# Nanobody replacements against a Bacteroidota fasciclin-repeat protein

The target was a putative surface protein with fasciclin (FAS1) repeats from Bacteroidota.

Target sequence: MRKFLFIAAVATSAVYFAPAKANAQATDTTKTSTPATAPSLATTPATPTKDVAETVASNTDYTTAATAIKTAGLEASLKAAGPFTIFAPNEAAFSKLPAGTVDSLKKDPAKLGALLKGHVVTGKYGKAEIIKALTEGKGKATLTTIDGQSLTLSVSPNKTLQLTNAAGSMAEVSLYDLWATNGVVNGINSVLK

Starting nanobody, numbered sequentially like the target: QWQLVESGGGLVQAGGSLRLSCTASGFTFSDSAMGWYRQTAGNEREWVAWIFTDGSTNYADSVKGRFTISRDNAKNTVYLQMNSLKPEDTAVYYCAALSIDSRRGYILWYWGQGTPVTVSS

This is the structural model for those sequences.
């Protein structure tokens, strides 16, 4: 029994709940975001003009993921109405793989496609939808990939959103809400294997 | 520093009504799910209601039809209108928030200090 460090300091506010065992301390990262220095008044966000695959390709931190989607032949299927959510590994995620792994996968488009389908879920899961799913699932939610596999969302010990696939492979979300015409792209820091 | 401050609790007779308020500061209220929990002595906190950023709501079965959650983003305030109160609704009521920090992606729970509600027969 540990007290959840619960956080006497935060004390009063954090001591309960569930098991989500807050670690140790409810580290209330209470700091507000740095104020935006943007000069303009709030405006309507730009309407997306790109599908989910094109959205991955338009961001340089996801160049390897975009190339992989193309090499696996998934661009055509990802033009469908969806909605789709791609959890796209960033460049750092791919660099964590053993040397030669990416090159080997590129030589086997069927295997690469199977891997990538494990990163694409049916449905629209940006930040707001993820929050709702987590409240409904009491800190967890299960999503279904486009090839029918389970992908579990939970809160990691680092207070980030963690994905876990059926094989137990894990990744954390590092970027939210790249909106596309047919869904959303969220970035992750590891490849789900 | 973030805060959630509840108010509006008190003593009320069964069948009566109370309106709880919770004012937030120190995080982006409009990007957060807001909720109410309650706790009786010796028990874990029990979920009561959530209101989400799109305005949709969820309620625990024990309060459906009697309680209404609402939010005013301009005032950074969430409300719980409690009608047809029963002695079983006696508890300390806690405001809660669940947020994802847009810069770091942290999933953060925020809790208020609680406001006591006593429903007498």
């Amino acid at each position: 029994m540990r007290k959840f460090l619960f956080i006497a300091a935060v004390a009063t506010s954090a001591v309960y709940f569930a098991p989500a065992k807050a670690n140790a301390q409810a580290t209330d990262t209470t700091k507000t975001s740095t104020p935006a220095t943007a000069p303009s008044l709030a405006t309507t966000p730009a309407t997306p003009t790109k599908d989910v695959a094109e959205t991955v390709a338009s961001n340089t931190d996801y160049t390897t993921a975009a190339t992989a989607i193309k090499t696996a032949g998934l661009e055509a299927s990802l033009k469908a109405a969806g909605p789709f959510t791609i959890f796209a590994p960033n460049e750092a995620a791919f660099s964590k793989l053993p040397a030669g792994t990416v090159d080997s996968l590129k030589k086997d488009p069927a295997k690469l496609g199977a891997l990538l389908k494990g990163h694409v879920v049916t449905g629209k899961y940006g930040k707001a939808e993820i929050i709702k799913a987590l409240t409904e699932g009491k800190g967890k939610a299960t999503l279904t990939t486009i090839d029918g596999q389970s992908l579990t969302l939970s809160v990691s010990p680092n207070k980030t959103l963690q994905l876990t696939n059926a094989a137990g492979s894990m990744a954390e979300v590092s970027l939210y809400d790249l909106w596309a015409t047919n869904g959303v792209v969220n970035g992750i820091n590891s490849v789900l294997k | 520093q973030w805060q959630l401050v509840e108010s509006g609790g008190g003593l009320v007779q069964a069948g009566g009504s109370l309106r709880l308020s919770c004012t937030a500061s120190g995080f982006t209220f409009s990007d957060s799910a807001m909720g109410w929990y309650r706790q009786t002595a010796g028990n874990e906190r029990e979920w009561v209601a959530w209101i989400f950023t799109d305005g949709s709501t969820n309620y625990a079965d024990s309060v459906k039809g009697r309680f209404t959650i609402s939010r005013d983003n301009a005032k950074n305030t969430v409300y719980l209108q409690m009608n047809s109160l029963k002695p079983e609704d006696t508890a300390v009521y806690y405001c809660a928030a669940l947020s994802i920090d847009s810069r770091r992606g942290y999933i953060l729970w925020y809790w208020g200090q609680g406001t006591p509600v006593t429903v007498s027969s």

All structures and binding effects described here were computed, and none was measured.

## I100F/I107T

The CDR3 mutant I100F/I107T was expected to be a far weaker binder than the start. Binder I100 had rested against target K127, I131 and Y176, while binder I107 had packed on target V155 and L161 and shared a backbone hydrogen bond with target K159. The mutant could not be placed reliably. Added bulk at 100 or polarity at 107 may have disrupted this largely nonpolar packing.

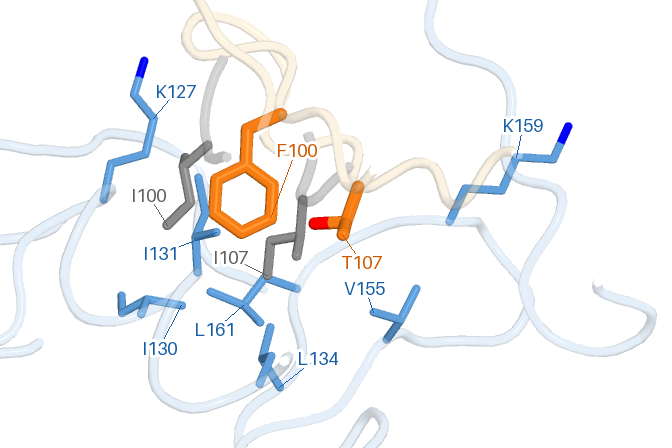
I100F/I107T, with old side chains in gray, new ones in orange, and target residues including K127, I131, V155 and L161 in blue. These views use one predicted model apiece and draw its polar contacts as dashes; some don't hold up in repeat predictions, and the text doesn't count them.

## I107G/L108I

I107G/L108I underperformed the start severely in silico and yielded no dependable complex. Binder L108 had lacked a steady contact, so the likelier cause was glycine at 107, which removed the side chain covering target V155 and L161 and may have loosened the loop.

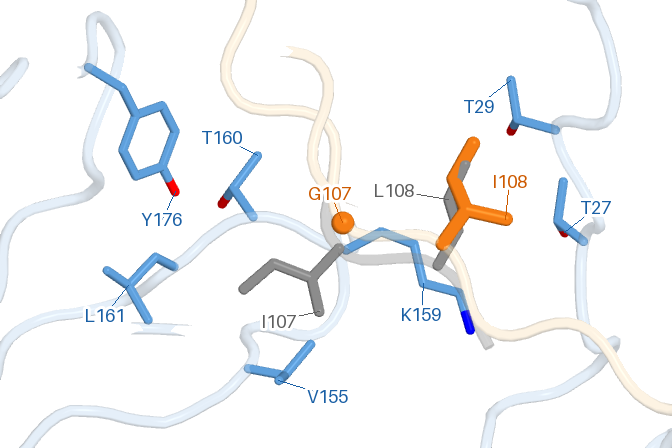
I107G/L108I laid onto the earlier pose, near target V155, K159 and L161.

## N58Y/G105I

A much weaker binder was expected from N58Y/G105I, whose binding mode remained unresolved. In CDR2, N58 had hydrogen-bonded to target E136, and in CDR3, G105 had only grazed target K159, T160, L161 and Y176. Tyrosine may have broken that bond, or branched isoleucine may have strained a loop shape that glycine allowed.

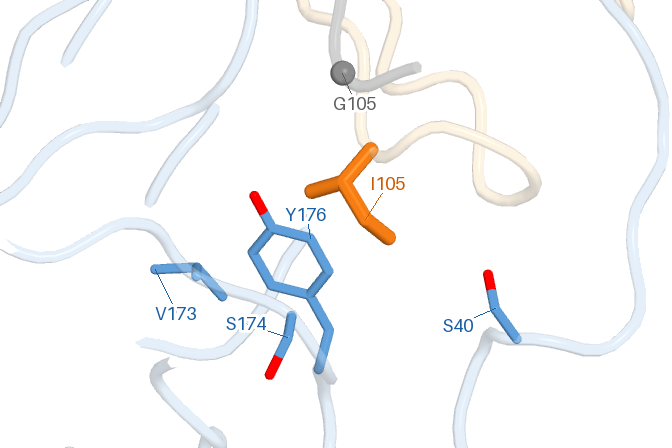
G105I with target V173, S174 and Y176.

## S56Q/I100V

The S56Q/I100V mutant underperformed the start in silico. Binder Q56 retained the CDR2 hydrogen bond to target K132, and binder V100 still met target K127, I131 and Y176. The pose shifted, bringing binder I107 onto target L134 and binder L108 onto target K159. These contacts did not explain the decline.

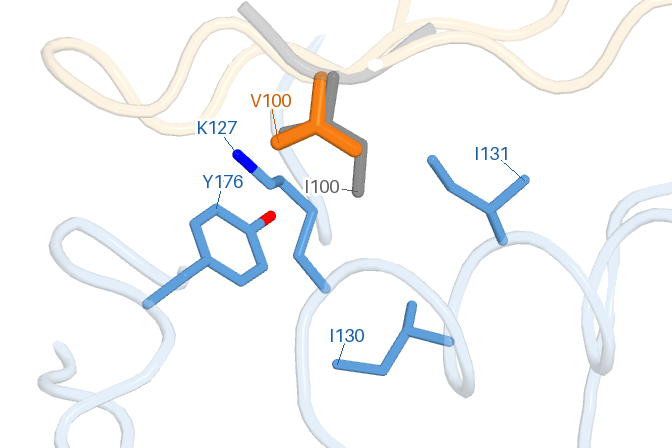
I100V with target K127, I130, I131 and Y176.

## G105E/I107F

With G105E/I107F, the nanobody was expected to bind far more weakly than the start. The replacements added a charge at a lightly contacting CDR3 glycine and a ring where isoleucine had fitted against target V155 and L161. No trustworthy pose emerged, and their effects could not be separated.

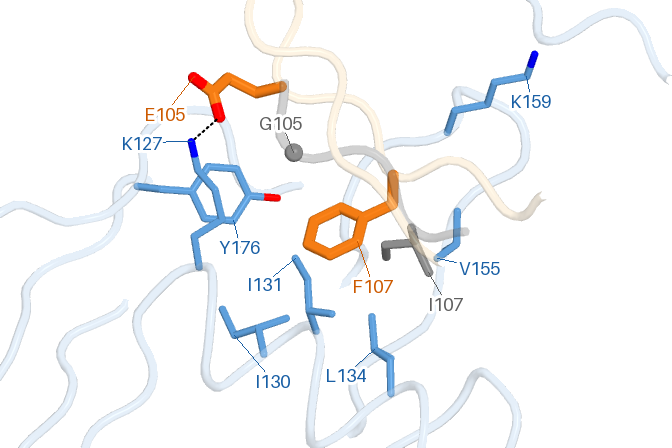
G105E/I107F with target I131, L134, V155 and K159.

## I100F/L108D

I100F/L108D underperformed in silico, leaving the start as the working design. In a different pose, binder D108 packed against target K159 and formed a salt bridge with it. Binder F100 kept target K127 and Y176 but lost target I131. The new charge pair apparently did not offset the altered packing.

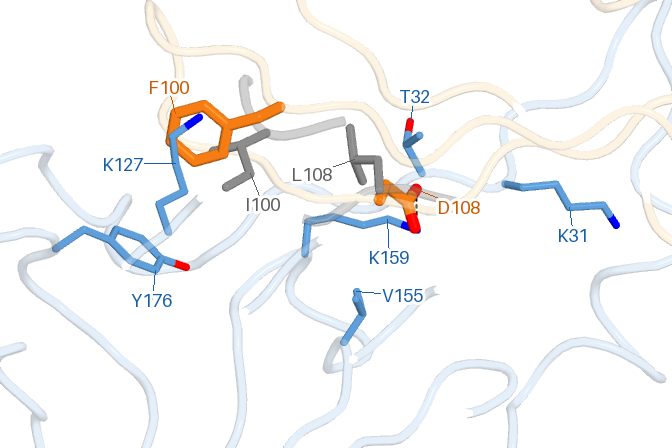
I100F/L108D near target K127, K159 and Y176, with the old binder laid onto the new pose.

## I100W/I107Y

The double aromatic replacement I100W/I107Y was expected to give a far weaker binder than the working design. No convincing complex was obtained. The rings may have been too large for the surfaces that the isoleucines had occupied around target I131 and V155.

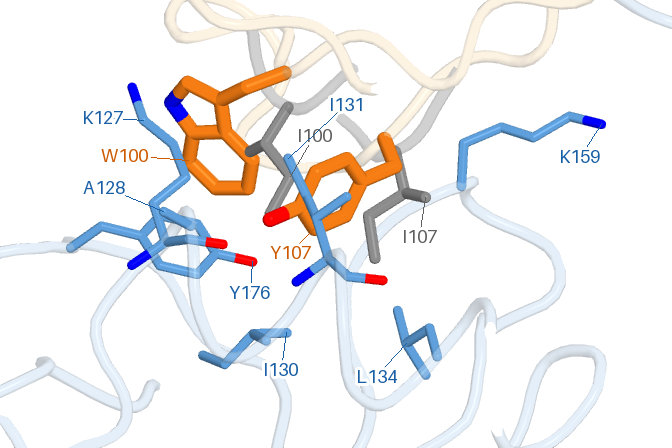
I100W/I107Y laid onto the earlier pose, near target K127, I131, L134 and K159.

## F52Y/S99M

F52Y/S99M outperformed the start in silico and became the working design. In CDR2, Y52 preserved the ring packing on target K132 and T135 and added a hydrogen bond to T135, a role suited to its hydroxyl. Binder M99, like the serine before it, only brushed target I131. The pose shifted, and binder I107 gained packing on target T160. The hydrogen bond was a plausible source of the gain, although neither replacement was tested alone.

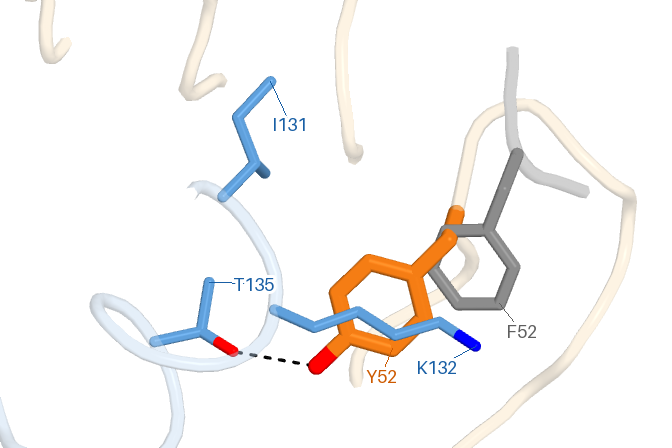
F52Y with target I131, K132 and T135.

## D54G/L98I

Against the new working design, D54G/L98I was expected to be a weaker binder. Glycine removed the salt bridge between CDR2 residue D54 and target K132. In a shifted pose, binder I98 kept target I131 and also reached target T135. The lost charge pair may have outweighed the extra packing.

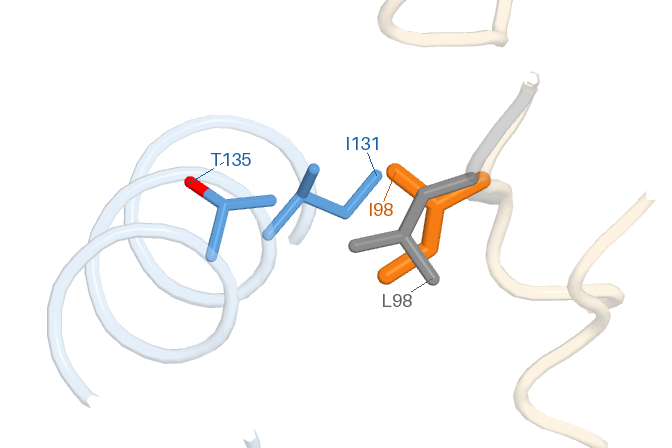
L98I near target I131 and T135, with the old binder laid onto the new pose.

## Y106L/L108D

Y106L/L108D underperformed the working design in silico by a wide margin. Binder Y106 had lain against target K159 and T160, whereas leucine met only K159 in a different pose. Binder D108 again formed a salt bridge with target K159, and again the mutant did not benefit. The cost of stripping water from aspartate may have cancelled the attraction.

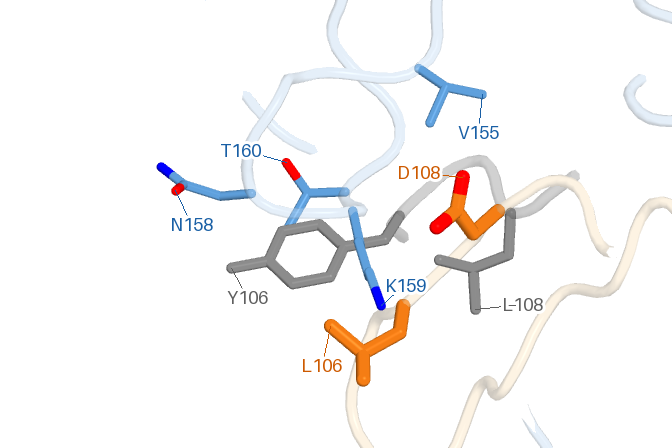
Y106L/L108D near target K159 and T160, with the old binder laid onto the new pose.

## Y106E/W109Y

Y106E/W109Y performed about level with the working design in silico and was not carried forward. The pose shifted, and binder E106 packed on target K159 without a salt bridge, losing target T160. Binder position 109 traded a faint contact with target G139 for one with target V15. The result suggested that a ring at 106 was dispensable.

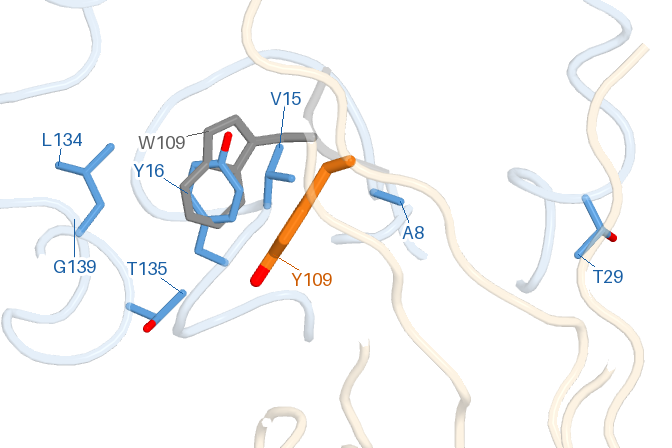
W109Y with target V15, L134, T135 and G139.

## I100Y/W109K

For I100Y/W109K, predicted binding was far weaker than for the working design, with no reliable placement. Binder I100 had nestled among target K127, I130, I131 and Y176, where tyrosine may have fitted poorly. Lysine also replaced a large nonpolar ring near target G139 and could have contributed.

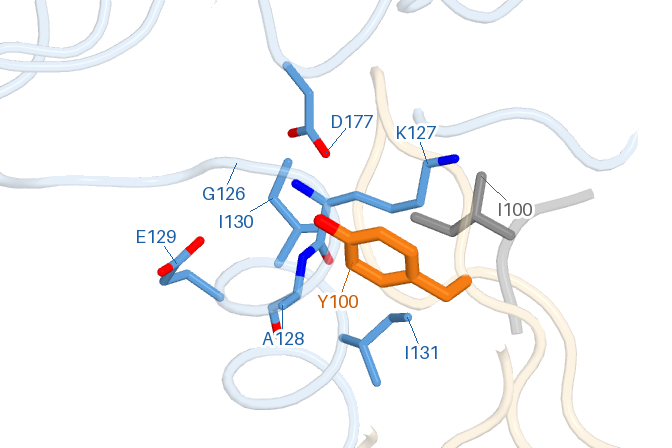
I100Y laid onto the earlier pose, near target K127, I130 and I131.

## I100Y/I107F

The I100Y/I107F mutant underperformed the working design in silico. In a different pose, binder Y100 retained only target K127. Binder F107 kept the backbone bond to target K159 and packed on target I131, L134, V155 and L161, though no longer on T160. A ring could therefore be accommodated at 107, but seemingly did not compensate for the packing lost at 100.

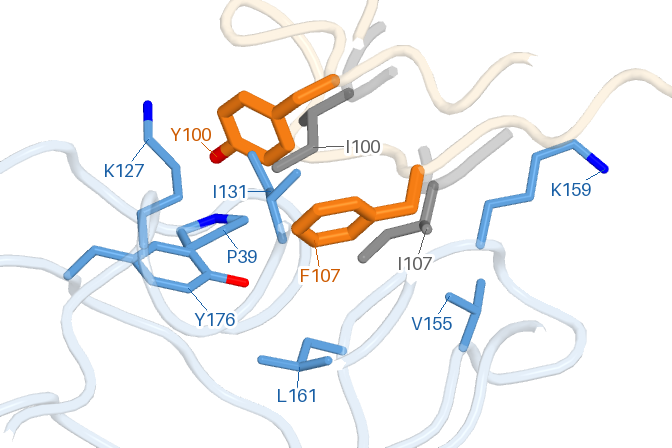
I100Y/I107F near target K127, I131, V155 and L161, with the old binder laid onto the new pose.

## I100Y/R103V

I100Y/R103V was expected to be a much weaker binder than the working design, and its position on the target was uncertain. Binder R103 had only skimmed target P35. Tyrosine at 100 was the likelier cause, since every mutant with a ring there had underperformed, although always alongside another replacement.

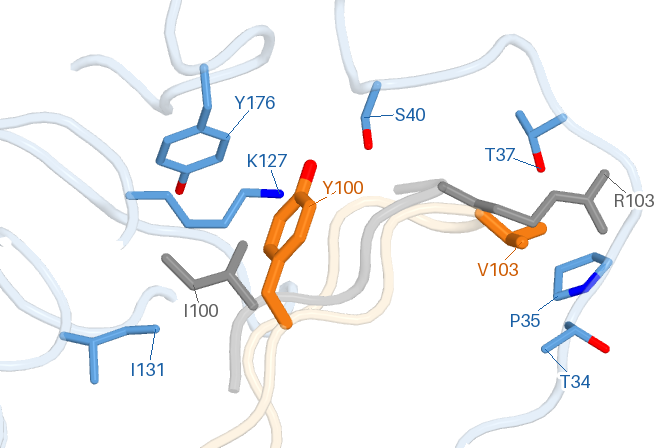
I100Y/R103V laid onto the earlier pose, near target P35, K127, I131 and Y176.

## S32F/Y106L

S32F/Y106L was expected to be a stronger binder and became the working design. Neither serine nor phenylalanine at CDR1 position 32 contacted the target steadily. The pose was different, and binder L106 kept target K159 but lost T160. These contacts did not account for the gain. Y106L had fared much worse alongside L108D, which suggested that the accompanying replacement mattered.

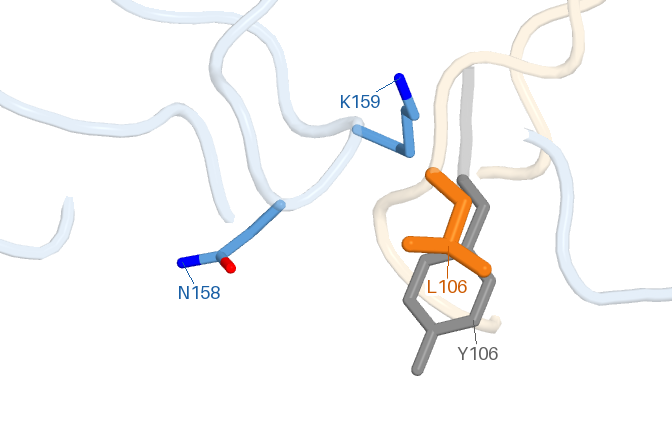
Y106L near target N158 and K159, with the old binder laid onto the new pose.

## F27L/I107S

F27L/I107S greatly underperformed that working design in silico and gave no credible pose. CDR1 residue F27 had made no steady contact, whereas binder I107 had packed along target V155, K159, T160 and L161. Small, polar serine probably could not cover that surface.

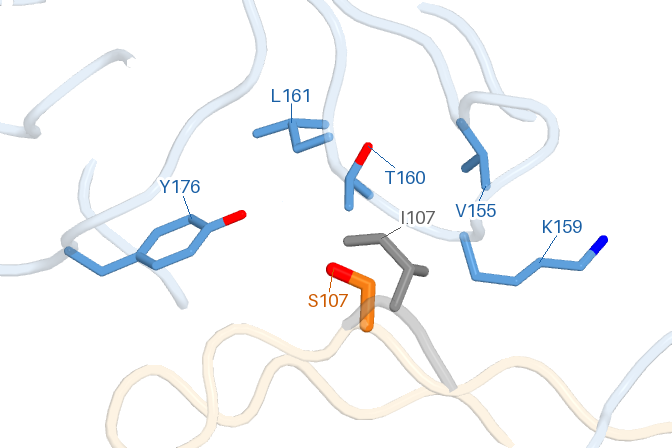
I107S laid onto the earlier pose, near target V155, K159, T160 and L161.

## S32F/F52Y/S99M/Y106L

The best design overall carried S32F/F52Y/S99M/Y106L. It was expected to be a far stronger binder than the start, and its interface was modelled with confidence.

Final sequence: QWQLVESGGGLVQAGGSLRLSCTASGFTFSDFAMGWYRQTAGNEREWVAWIYTDGSTNYADSVKGRFTISRDNAKNTVYLQMNSLKPEDTAVYYCAALMIDSRRGLILWYWGQGTPVTVSS

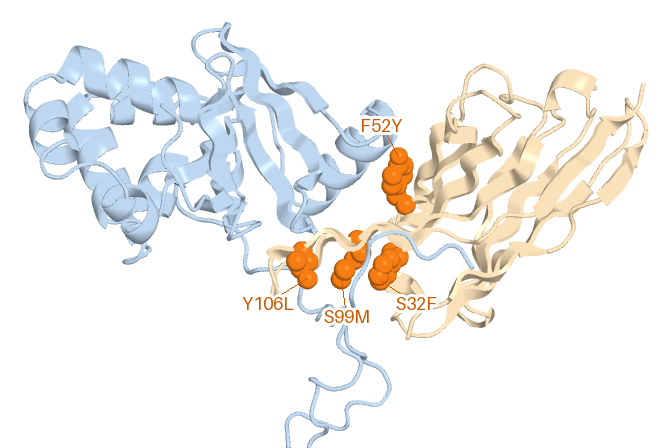
The final complex, with the target in pale blue, the binder in pale orange and the side chains that differ from the start as orange spheres.

The predictions favored a binder with branched, nonpolar side chains at CDR3 positions 100 and 107. Binder I100 lay against target K127, I130, I131 and Y176. Binder I107 covered the target strand residues V155, K159, T160 and L161 and bonded to the backbone of K159. Around them, binder L98 packed on target I131, binder L106 on target K159, and binder W109 on target L134, G139 and V155, while binder S102 hydrogen-bonded to target K127.

In CDR2, the favored arrangement combined rings and polar groups facing helical target residues. Binder W50 and Y52 packed on target T135, with Y52 also hydrogen-bonding to it. Acidic D54 and polar S56 of the binder engaged target K132, and binder N58 bonded to target E136.

Although replacements were only tested in pairs, the predictions argued against rings at binder position 100, small, polar or aromatic substitutes for I107, larger residues in place of G105, and loss of the acid at 54. They also did not favor aspartate at 108, despite its salt bridge to target K159.